The binder covers a patch on a bacterial cyclase (Terrabacteria group) made up of a helix with exposed nonpolar side chains, the strand and loop leading into it, and a second helical stretch with the loop that follows. Charged residues line the rim. The binder is a 68-residue helical minibinder that meets this surface with its first two helices.

Target sequence: MTFMLTRIQVGDYDAWKPMFDKDEPGARGSAKGYRILRSVDNPGEVTLLIEFASVDDAKVGRERLLASGVLDRFADKDLPKIVEEAEAHTY

Starting binder: SELRREIRRATRWLIKHLRKAYERFLRRAAENGGTPTPEDIEDFLILVNFLTAQYEPAVRQAEAAAAQ

The two are predicted to dock like this:
Amino acid sequence: MTFMLTRIQVGDYDAWKPMFDKDEPGARGSAKGYRILRSVDNPGEVTLLIEFASVDDAKVGRERLLASGVLDRFADKDLPKIVEEAEAHTY
Amino acid sequence: SELRREIRRATRWLIKHLRKAYERFLRRAAENGGTPTPEDIEDFLILVNFLTAQYEPAVRQAEAAAAQ
């Protein structure tokens, strides 16, 4: 599985979520799905796992996201990384 | 002071992004014959709501830190 991984301090989650859903940059246009993970100790901090079918699709999504400038709205973030699943296990 | 610097930083950030949002809104309206679409209006309002929601806690956090 290929993901675009992004950590962002979004502050008010409920104010941020509609903006995420709109996907103005089209960053998720070819995505297979996503997971939003919220920090338990800091619920305004999200980690986004956006799944793509390939590394190339993830690179296009990342390029759209970066070129749009929407991440400039957030001071506290990790820039998007493209990662591949090395292992998944269920206990 | 640190409080004044933090508030100025948050205010500049807010003004920058509100101006960008408004300029995009006007550009989109011009592309649509001078009238914004309902979707472009909604997008603008969602962004404004988010920007103001970020600004208020940033100011409160700066004030709380200065009170220590």
């Amino acid at each position: 599985m290929t993901f675009m991984l992004t950590r962002i301090q979004v502050g008010d989650y409920d104010a941020w979520k509609p903006m995420f859903d709109k996907d103005e940059p089209g960053a998720r246009g070819s995505a297979k799905g996503y997971r939003i993970l919220r920090s338990v100790d800091n619920p305004g901090e999200v980690t986004l796992l956006i799944e793509f079918a390939s590394v190339d699709d993830a690179k296009v999504g990342r390029e759209r996201l970066l070129a749009s400038g929407v991440l400039d709205r957030f001071a506290d973030k990790d820039l998007p990384k493209i990662v591949e699943e090395a292992e998944a296990h269920t206990y | 002071s640190e409080l004044r610097r933090e508030i100025r930083r948050a205010t500049r950030w807010l003004i920058k992004h509100l101006r960008k949002a408004y300029e995009r809104f006007l550009r989109r309206a011009a592309e649509n014959g001078g009238t914004p679409t309902p979707e472009d209006i909604e997008d603008f309002l969602i962004l404004v709501n988010f920007l103001t929601a970020q600004y208020e806690p940033a100011v409160r956090q700066a004030e709380a830190a200065a009170a220590q």

All structures and outcomes here come from computation, and none has been measured. Each candidate is built on and compared with the parent, the best design so far, and its replacements are discarded unless it becomes the new parent.

The first candidate is Trp13Arg, in binder helix 1, where the tryptophan rests on target Arg73 and hydrogen-bonds to its backbone. Predicted binding is essentially unchanged. The arginine only grazes target Ala75, which suggests that the tryptophan's contacts are dispensable.

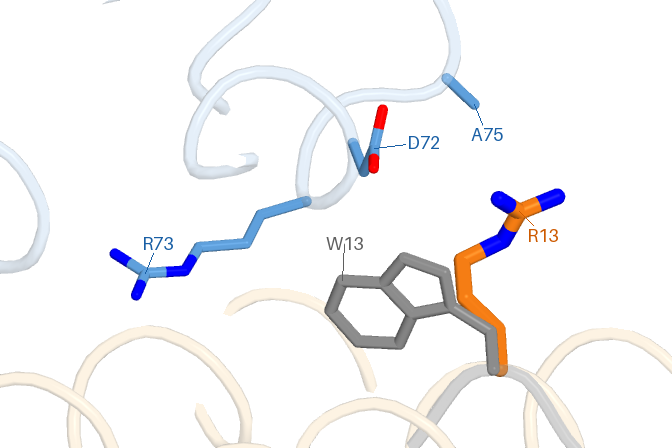
Trp13Arg beside target Asp72, Arg73 and Ala75, with the old side chain gray, the new one orange and target residues blue. Throughout, dashed lines are the polar contacts of just the one model drawn; the description keeps to bonds found in a majority of the models.

Gln54Tyr, in helix 2, replaces a glutamine lying loosely against target Gln9 through Asp12 and Phe74. The candidate is predicted to bind far worse. It has no reliable docked position, so the ring may be hard to accommodate in this parent, though the contacts do not show why.

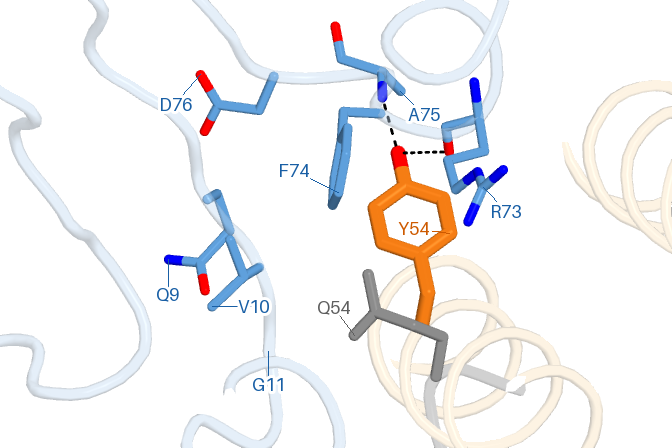
Gln54Tyr with target Gln9 to Gly11 and Arg73 to Asp76.

Asp43Arg reverses a helix 2 charge that forms a salt bridge with target Lys22 but also sits near the like-charged target Glu24. This is predicted to impair binding severely, and the binder's placement becomes uncertain. Facing the lysine with a positive charge probably costs more than relieving the repulsion gains.

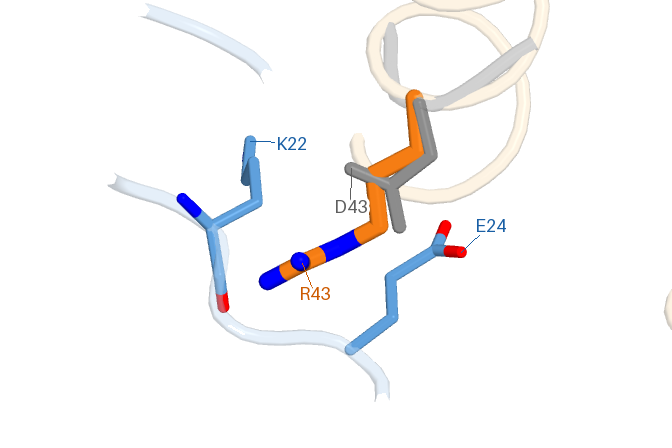
Asp43Arg, overlaid on the parent's pose, near target Lys22 and Glu24.

Asn49Ala/Phe50Lys/Ala53Ile changes the middle of helix 2. Phe50 nestles among target Ala15, Trp16, Met19 and Phe74, while Asn49 brushes target Ala15, and Ala53 brushes target Asp12 and Ala15. The candidate is a much poorer predicted binder, with no dependable complex. Putting a charge into the nonpolar pocket is a likely cause, but the replacements are not separated.

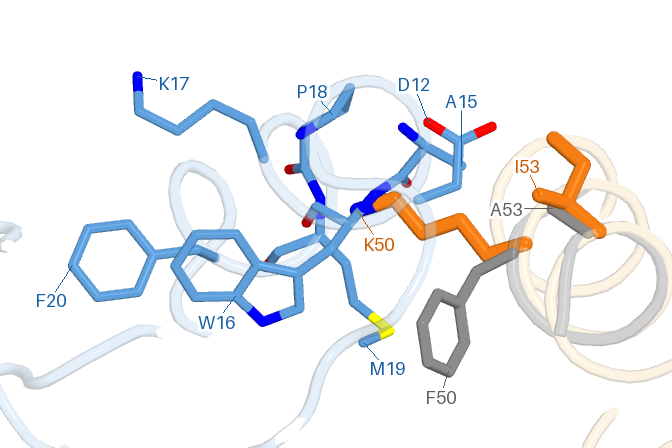
Phe50Lys and Ala53Ile, overlaid on the parent's pose, with target Asp12 and Ala15 to Phe20.

In Lys20Glu/Leu47Lys/Ala53Leu, the binder gives up Leu47, which leans on target Arg73, along with light contacts from Lys20 to target Asp72 and from Ala53 to target Asp12 and Ala15. It underperforms badly in silico and finds no settled position. Both new charges could face like charges on the target, although no single replacement can be blamed.

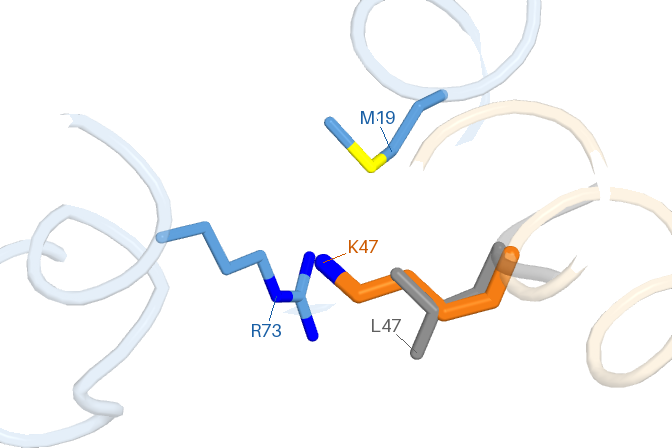
Leu47Lys, overlaid on the parent's pose, beside target Met19 and Arg73.

Lys20Ile/Phe50Tyr/Gln54Asp alters the binder's pocket-filling phenylalanine and two loosely engaged residues, Lys20 by target Asp72 and Gln54 by the target loop around Gly11. The result is expected to be a far weaker binder, and its docking is unresolved. A hydroxyl in the pocket or a carboxylate near target Asp12 could each contribute.

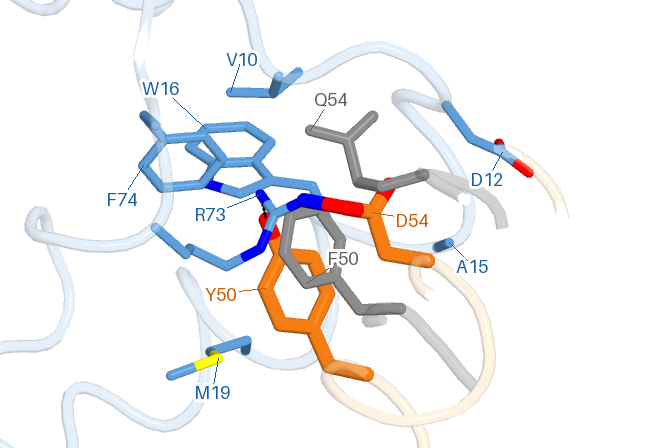
Phe50Tyr and Gln54Asp with target Val10, Asp12, Ala15, Trp16, Met19, Arg73 and Phe74.

Leu47Trp enlarges the binder side chain that lies against target Arg73. Predicted binding is much worse, with no trustworthy arrangement of the chains. The indole may be too bulky for a space that suits leucine.

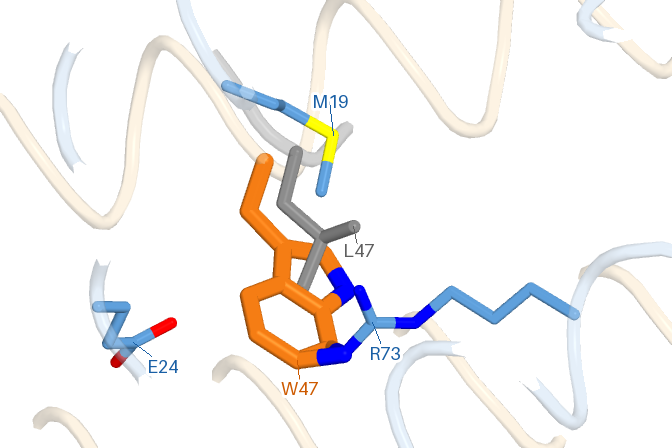
Leu47Trp near target Met19, Glu24 and Arg73.

Ile46Asp acts on a helix 2 residue that covers target Pro18, Met19 and Lys22. This candidate falls far below the parent in silico and cannot be placed reliably. Although the lysine offers a countercharge, aspartate probably covers the nonpolar proline and methionine poorly and is costly to strip of water.

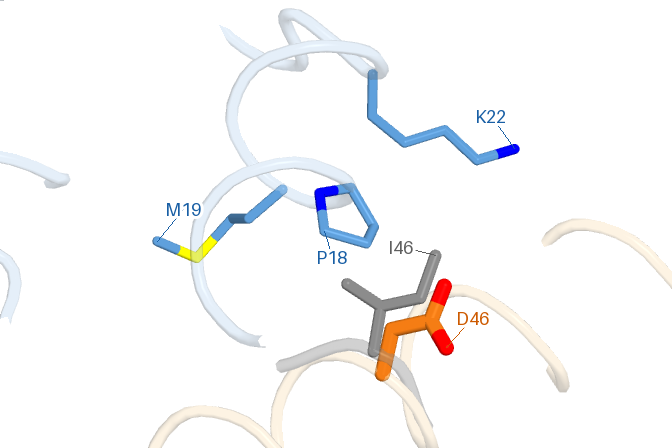
Ile46Asp, overlaid on the parent's pose, against target Pro18, Met19 and Lys22.

Phe50Leu swaps the binder's ring among target Ala15, Trp16, Met19 and Phe74 for an aliphatic side chain. It is predicted to impair binding greatly, leaving no well-defined complex. Being nonpolar is apparently not enough, and the pocket may need the size and flat shape of phenylalanine.

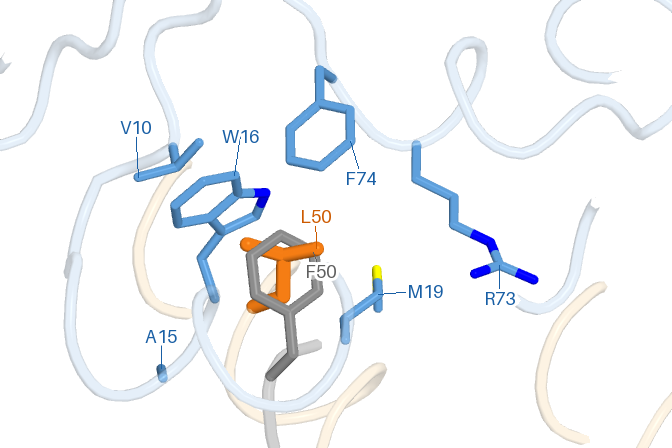
Phe50Leu among target Val10, Ala15, Trp16, Met19, Arg73 and Phe74.

His17Phe replaces the helix 1 imidazole that sits against target Asp72 and Arg73. The candidate is a far poorer predicted binder whose position is uncertain. Phenylalanine keeps a ring but lacks the polar nitrogens that probably suit this charged edge.

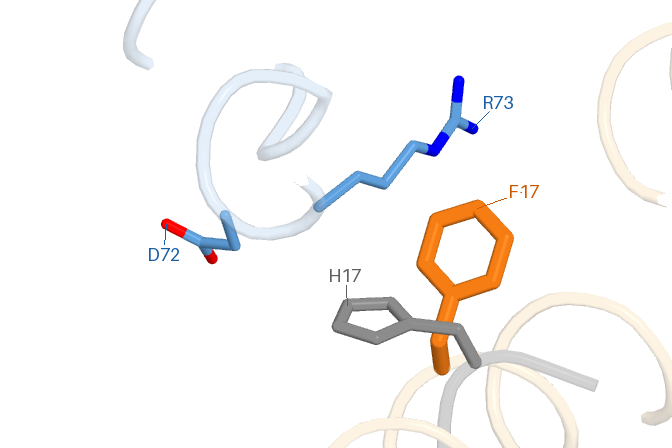
His17Phe, overlaid on the parent's pose, by target Asp72 and Arg73.

Ala53Ser adds a hydroxyl to a binder residue that just reaches target Asp12 and Ala15. It is predicted to improve binding and becomes the parent. The serine sits more closely against target Asp12, and binder Asp43 is no longer near target Glu24. A small polar group plausibly suits the aspartate, although no hydrogen bond is evident.

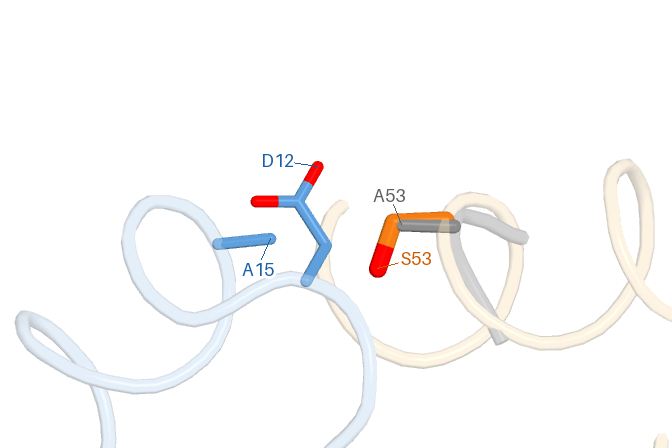
Ala53Ser next to target Asp12 and Ala15.

His17Asn removes a binder ring that contacts target Asp72 and Arg73 and, in this parent, hydrogen-bonds to the Asp72 backbone. The candidate is predicted to bind worse. Asparagine keeps only a faint contact with target Arg73, so polarity without histidine's reach and shape seems insufficient.

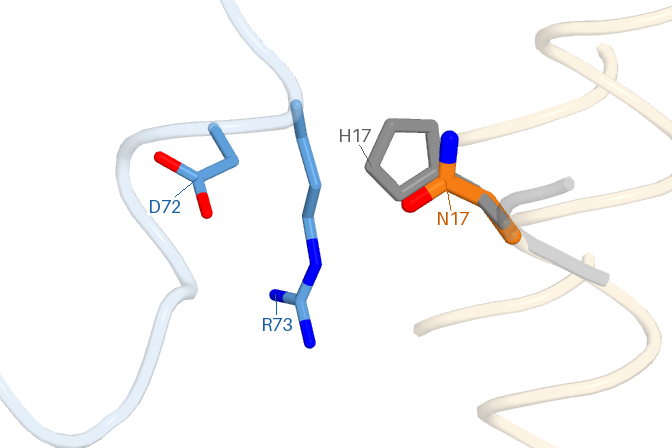
His17Asn with target Asp72 and Arg73.

Ile46Leu/Gln54Tyr/Pro57Phe spans much of helix 2. Ile46 covers target Pro18, Met19 and Lys22, Gln54 now hydrogen-bonds to the backbone of target Val10, and Pro57 makes no lasting contact. The combination outperforms the parent in silico and takes its place.

Leu46 keeps target Pro18 and Lys22 but leaves Met19, and binder Asp43 draws back from Lys22. Tyr54 lies on target Val10 and Gly11, and Phe57 on target Gln9 and Gly11. The rings probably help by covering the strand and loop, where glycine leaves the backbone exposed, but credit belongs to the set. Gln54Tyr alone fared very poorly in the starting design, so its effect evidently depends on the surrounding residues.

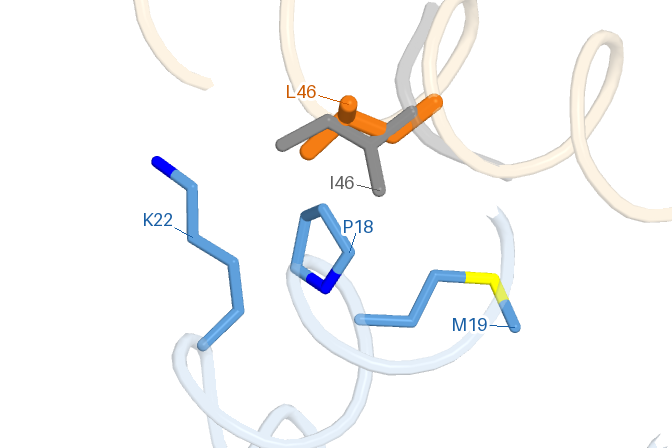
Ile46Leu against target Pro18, Met19 and Lys22.

Phe50Tyr, now on its own, adds a hydroxyl to the binder ring seated among target Ala15, Trp16, Met19 and Phe74. The candidate is expected to be a much weaker binder, and no convincing complex emerges. The pocket likely has neither room nor a partner for the hydroxyl.

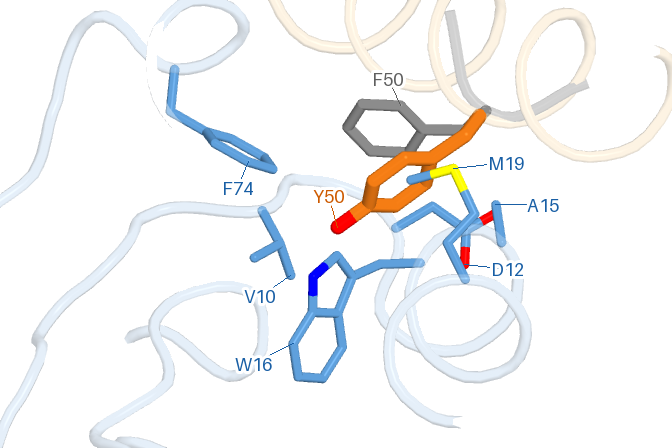
Phe50Tyr, overlaid on the parent's pose, with target Val10, Asp12, Ala15, Trp16, Met19 and Phe74.

Trp13Arg returns in the current parent, where the tryptophan still rests on target Arg73 and bonds to its backbone. Here it is predicted to improve binding, and it is carried forward. The arginine hydrogen-bonds to the backbone of target Asp72 and lies against Ala75. Binder His17 regains its contact and backbone bond with Asp72, while Tyr54 trades target Gly11 for Phe74. The earlier changes may have seated the binder so that arginine can reach a partner it missed before.

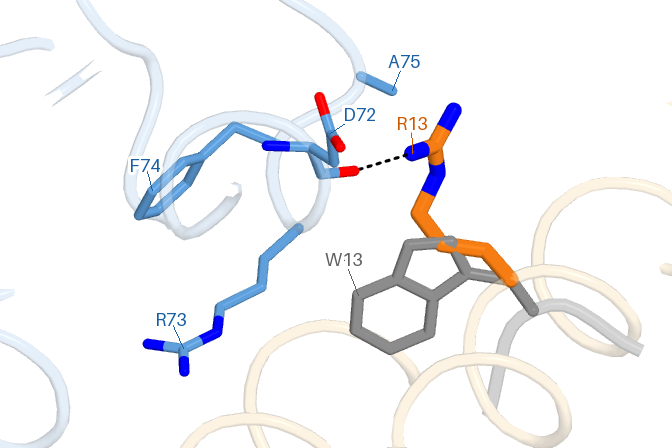
Trp13Arg alongside target Asp72 to Ala75.

Leu47Lys puts a charge where the binder's leucine now touches both target Met19 and Arg73. Predicted binding drops sharply, and the docking is indeterminate. Lysine probably loses the nonpolar fit while repelling the arginine.

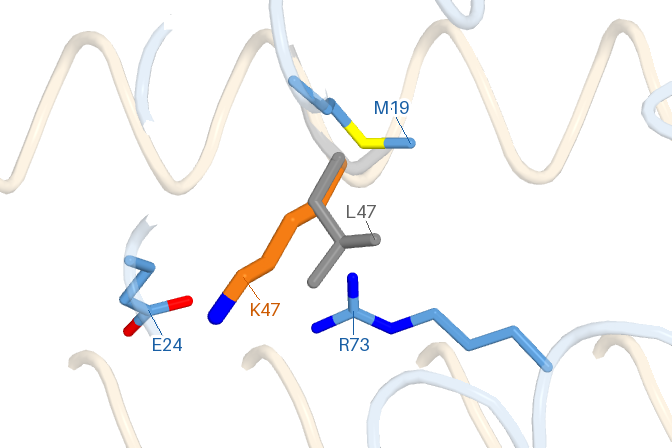
Leu47Lys, overlaid on the parent's pose, near target Met19, Glu24 and Arg73.

His17Leu replaces the binder histidine that lies on target Asp72 and Arg73 and bonds to the Asp72 backbone. This candidate underperforms in silico. Leucine merely skims Arg73 and its side chain cannot hydrogen-bond, reinforcing the inference that this site needs both a ring and polarity.

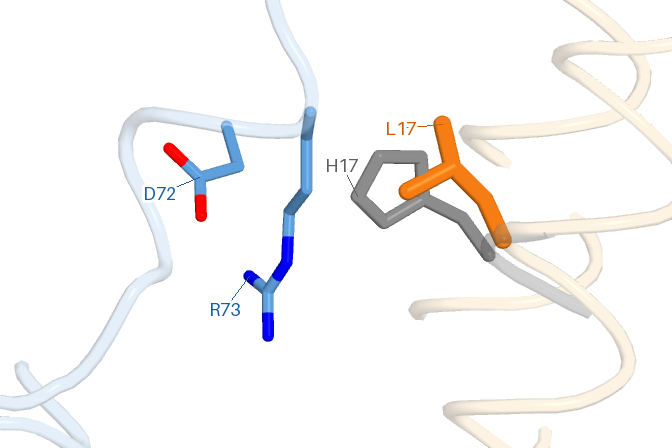
His17Leu beside target Asp72 and Arg73.

Glu39Asp shortens an acidic helix 2 residue in marginal contact with target Lys22. The candidate is predicted to bind about as well as the parent, which is retained. Aspartate keeps the charge and the same light touch, so length seems to matter little here.

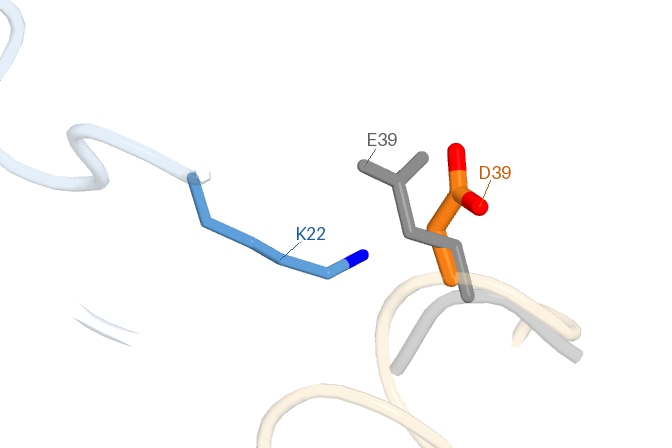
Glu39Asp near target Lys22.

Glu39Gln/Ser53Asp/Phe57Leu changes the binder's light contacts from Glu39 to target Lys22 and from Ser53 to target Asp12 and Ala15, as well as the ring lying on target Gln9 and Gly11. It is a much poorer predicted binder and docks differently. Gln39 has no persistent contact, and Leu57 moves onto target Pro18 and Met19. Asp53 meets target Met19 and forms a salt bridge with Lys22, close to the like-charged Glu24. Repulsion from target Asp12 and loss of the ring might together disfavor the original placement.

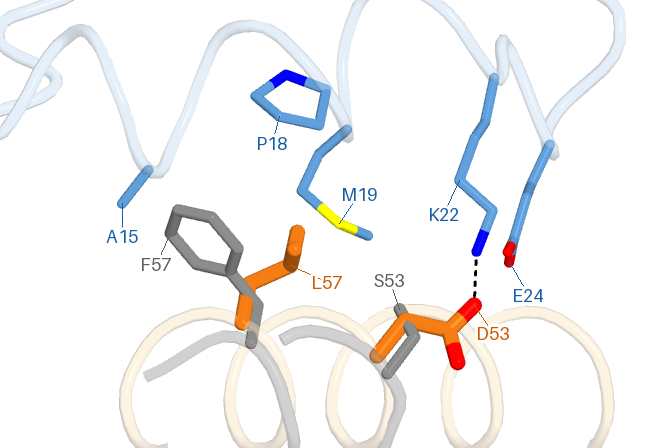
Phe57Leu and Ser53Asp, with the parent overlaid on the new pose, near target Ala15, Pro18, Met19, Lys22 and Glu24.

The best design overall carries Trp13Arg/Ile46Leu/Ala53Ser/Gln54Tyr/Pro57Phe. It is predicted to bind far better than the starting design, and its interface is modelled with confidence.

Final binder: SELRREIRRATRRLIKHLRKAYERFLRRAAENGGTPTPEDIEDFLLLVNFLTSYYEFAVRQAEAAAAQ

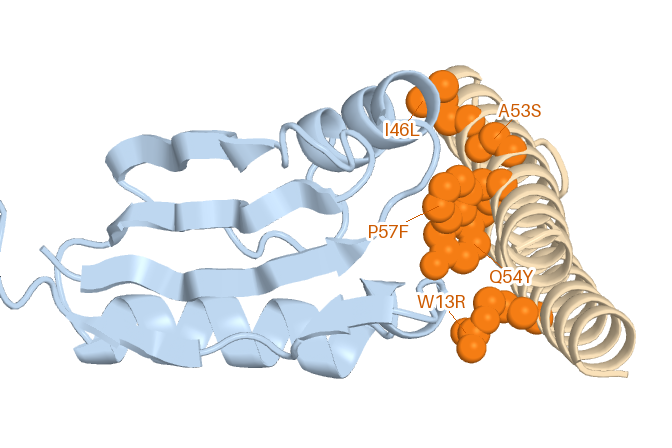
The final complex, with the target pale blue, the binder pale orange and side chains that differ from the start as orange spheres.

The predictions favor a closely fitted nonpolar center on binder helix 2: phenylalanine at 50 in the pocket of target Ala15, Trp16, Met19 and Phe74, leucine at 47 against target Met19 and Arg73, and leucine or isoleucine at 46 over target Pro18. Further along, they favor a small, neutral serine at 53 and, in combination with Leu46, aromatic rings at 54 and 57 over target Gln9 to Gly11. In the final model, Tyr54 also hydrogen-bonds to the backbone of target Gln9 and Ala75.

At the rim, they favor binder His17 and, once helix 2 is remodelled, Arg13, both bonding to the backbone of target Asp72. Binder Glu42 and Asp43 pair with target Lys22, and binder Arg24 with target Glu24, though only Asp43 among these was varied. The changes to avoid, by these predictions, are charge at 46 or 47, extra bulk at 47, a positive residue at 43, and even conservative substitutes for Phe50 or His17.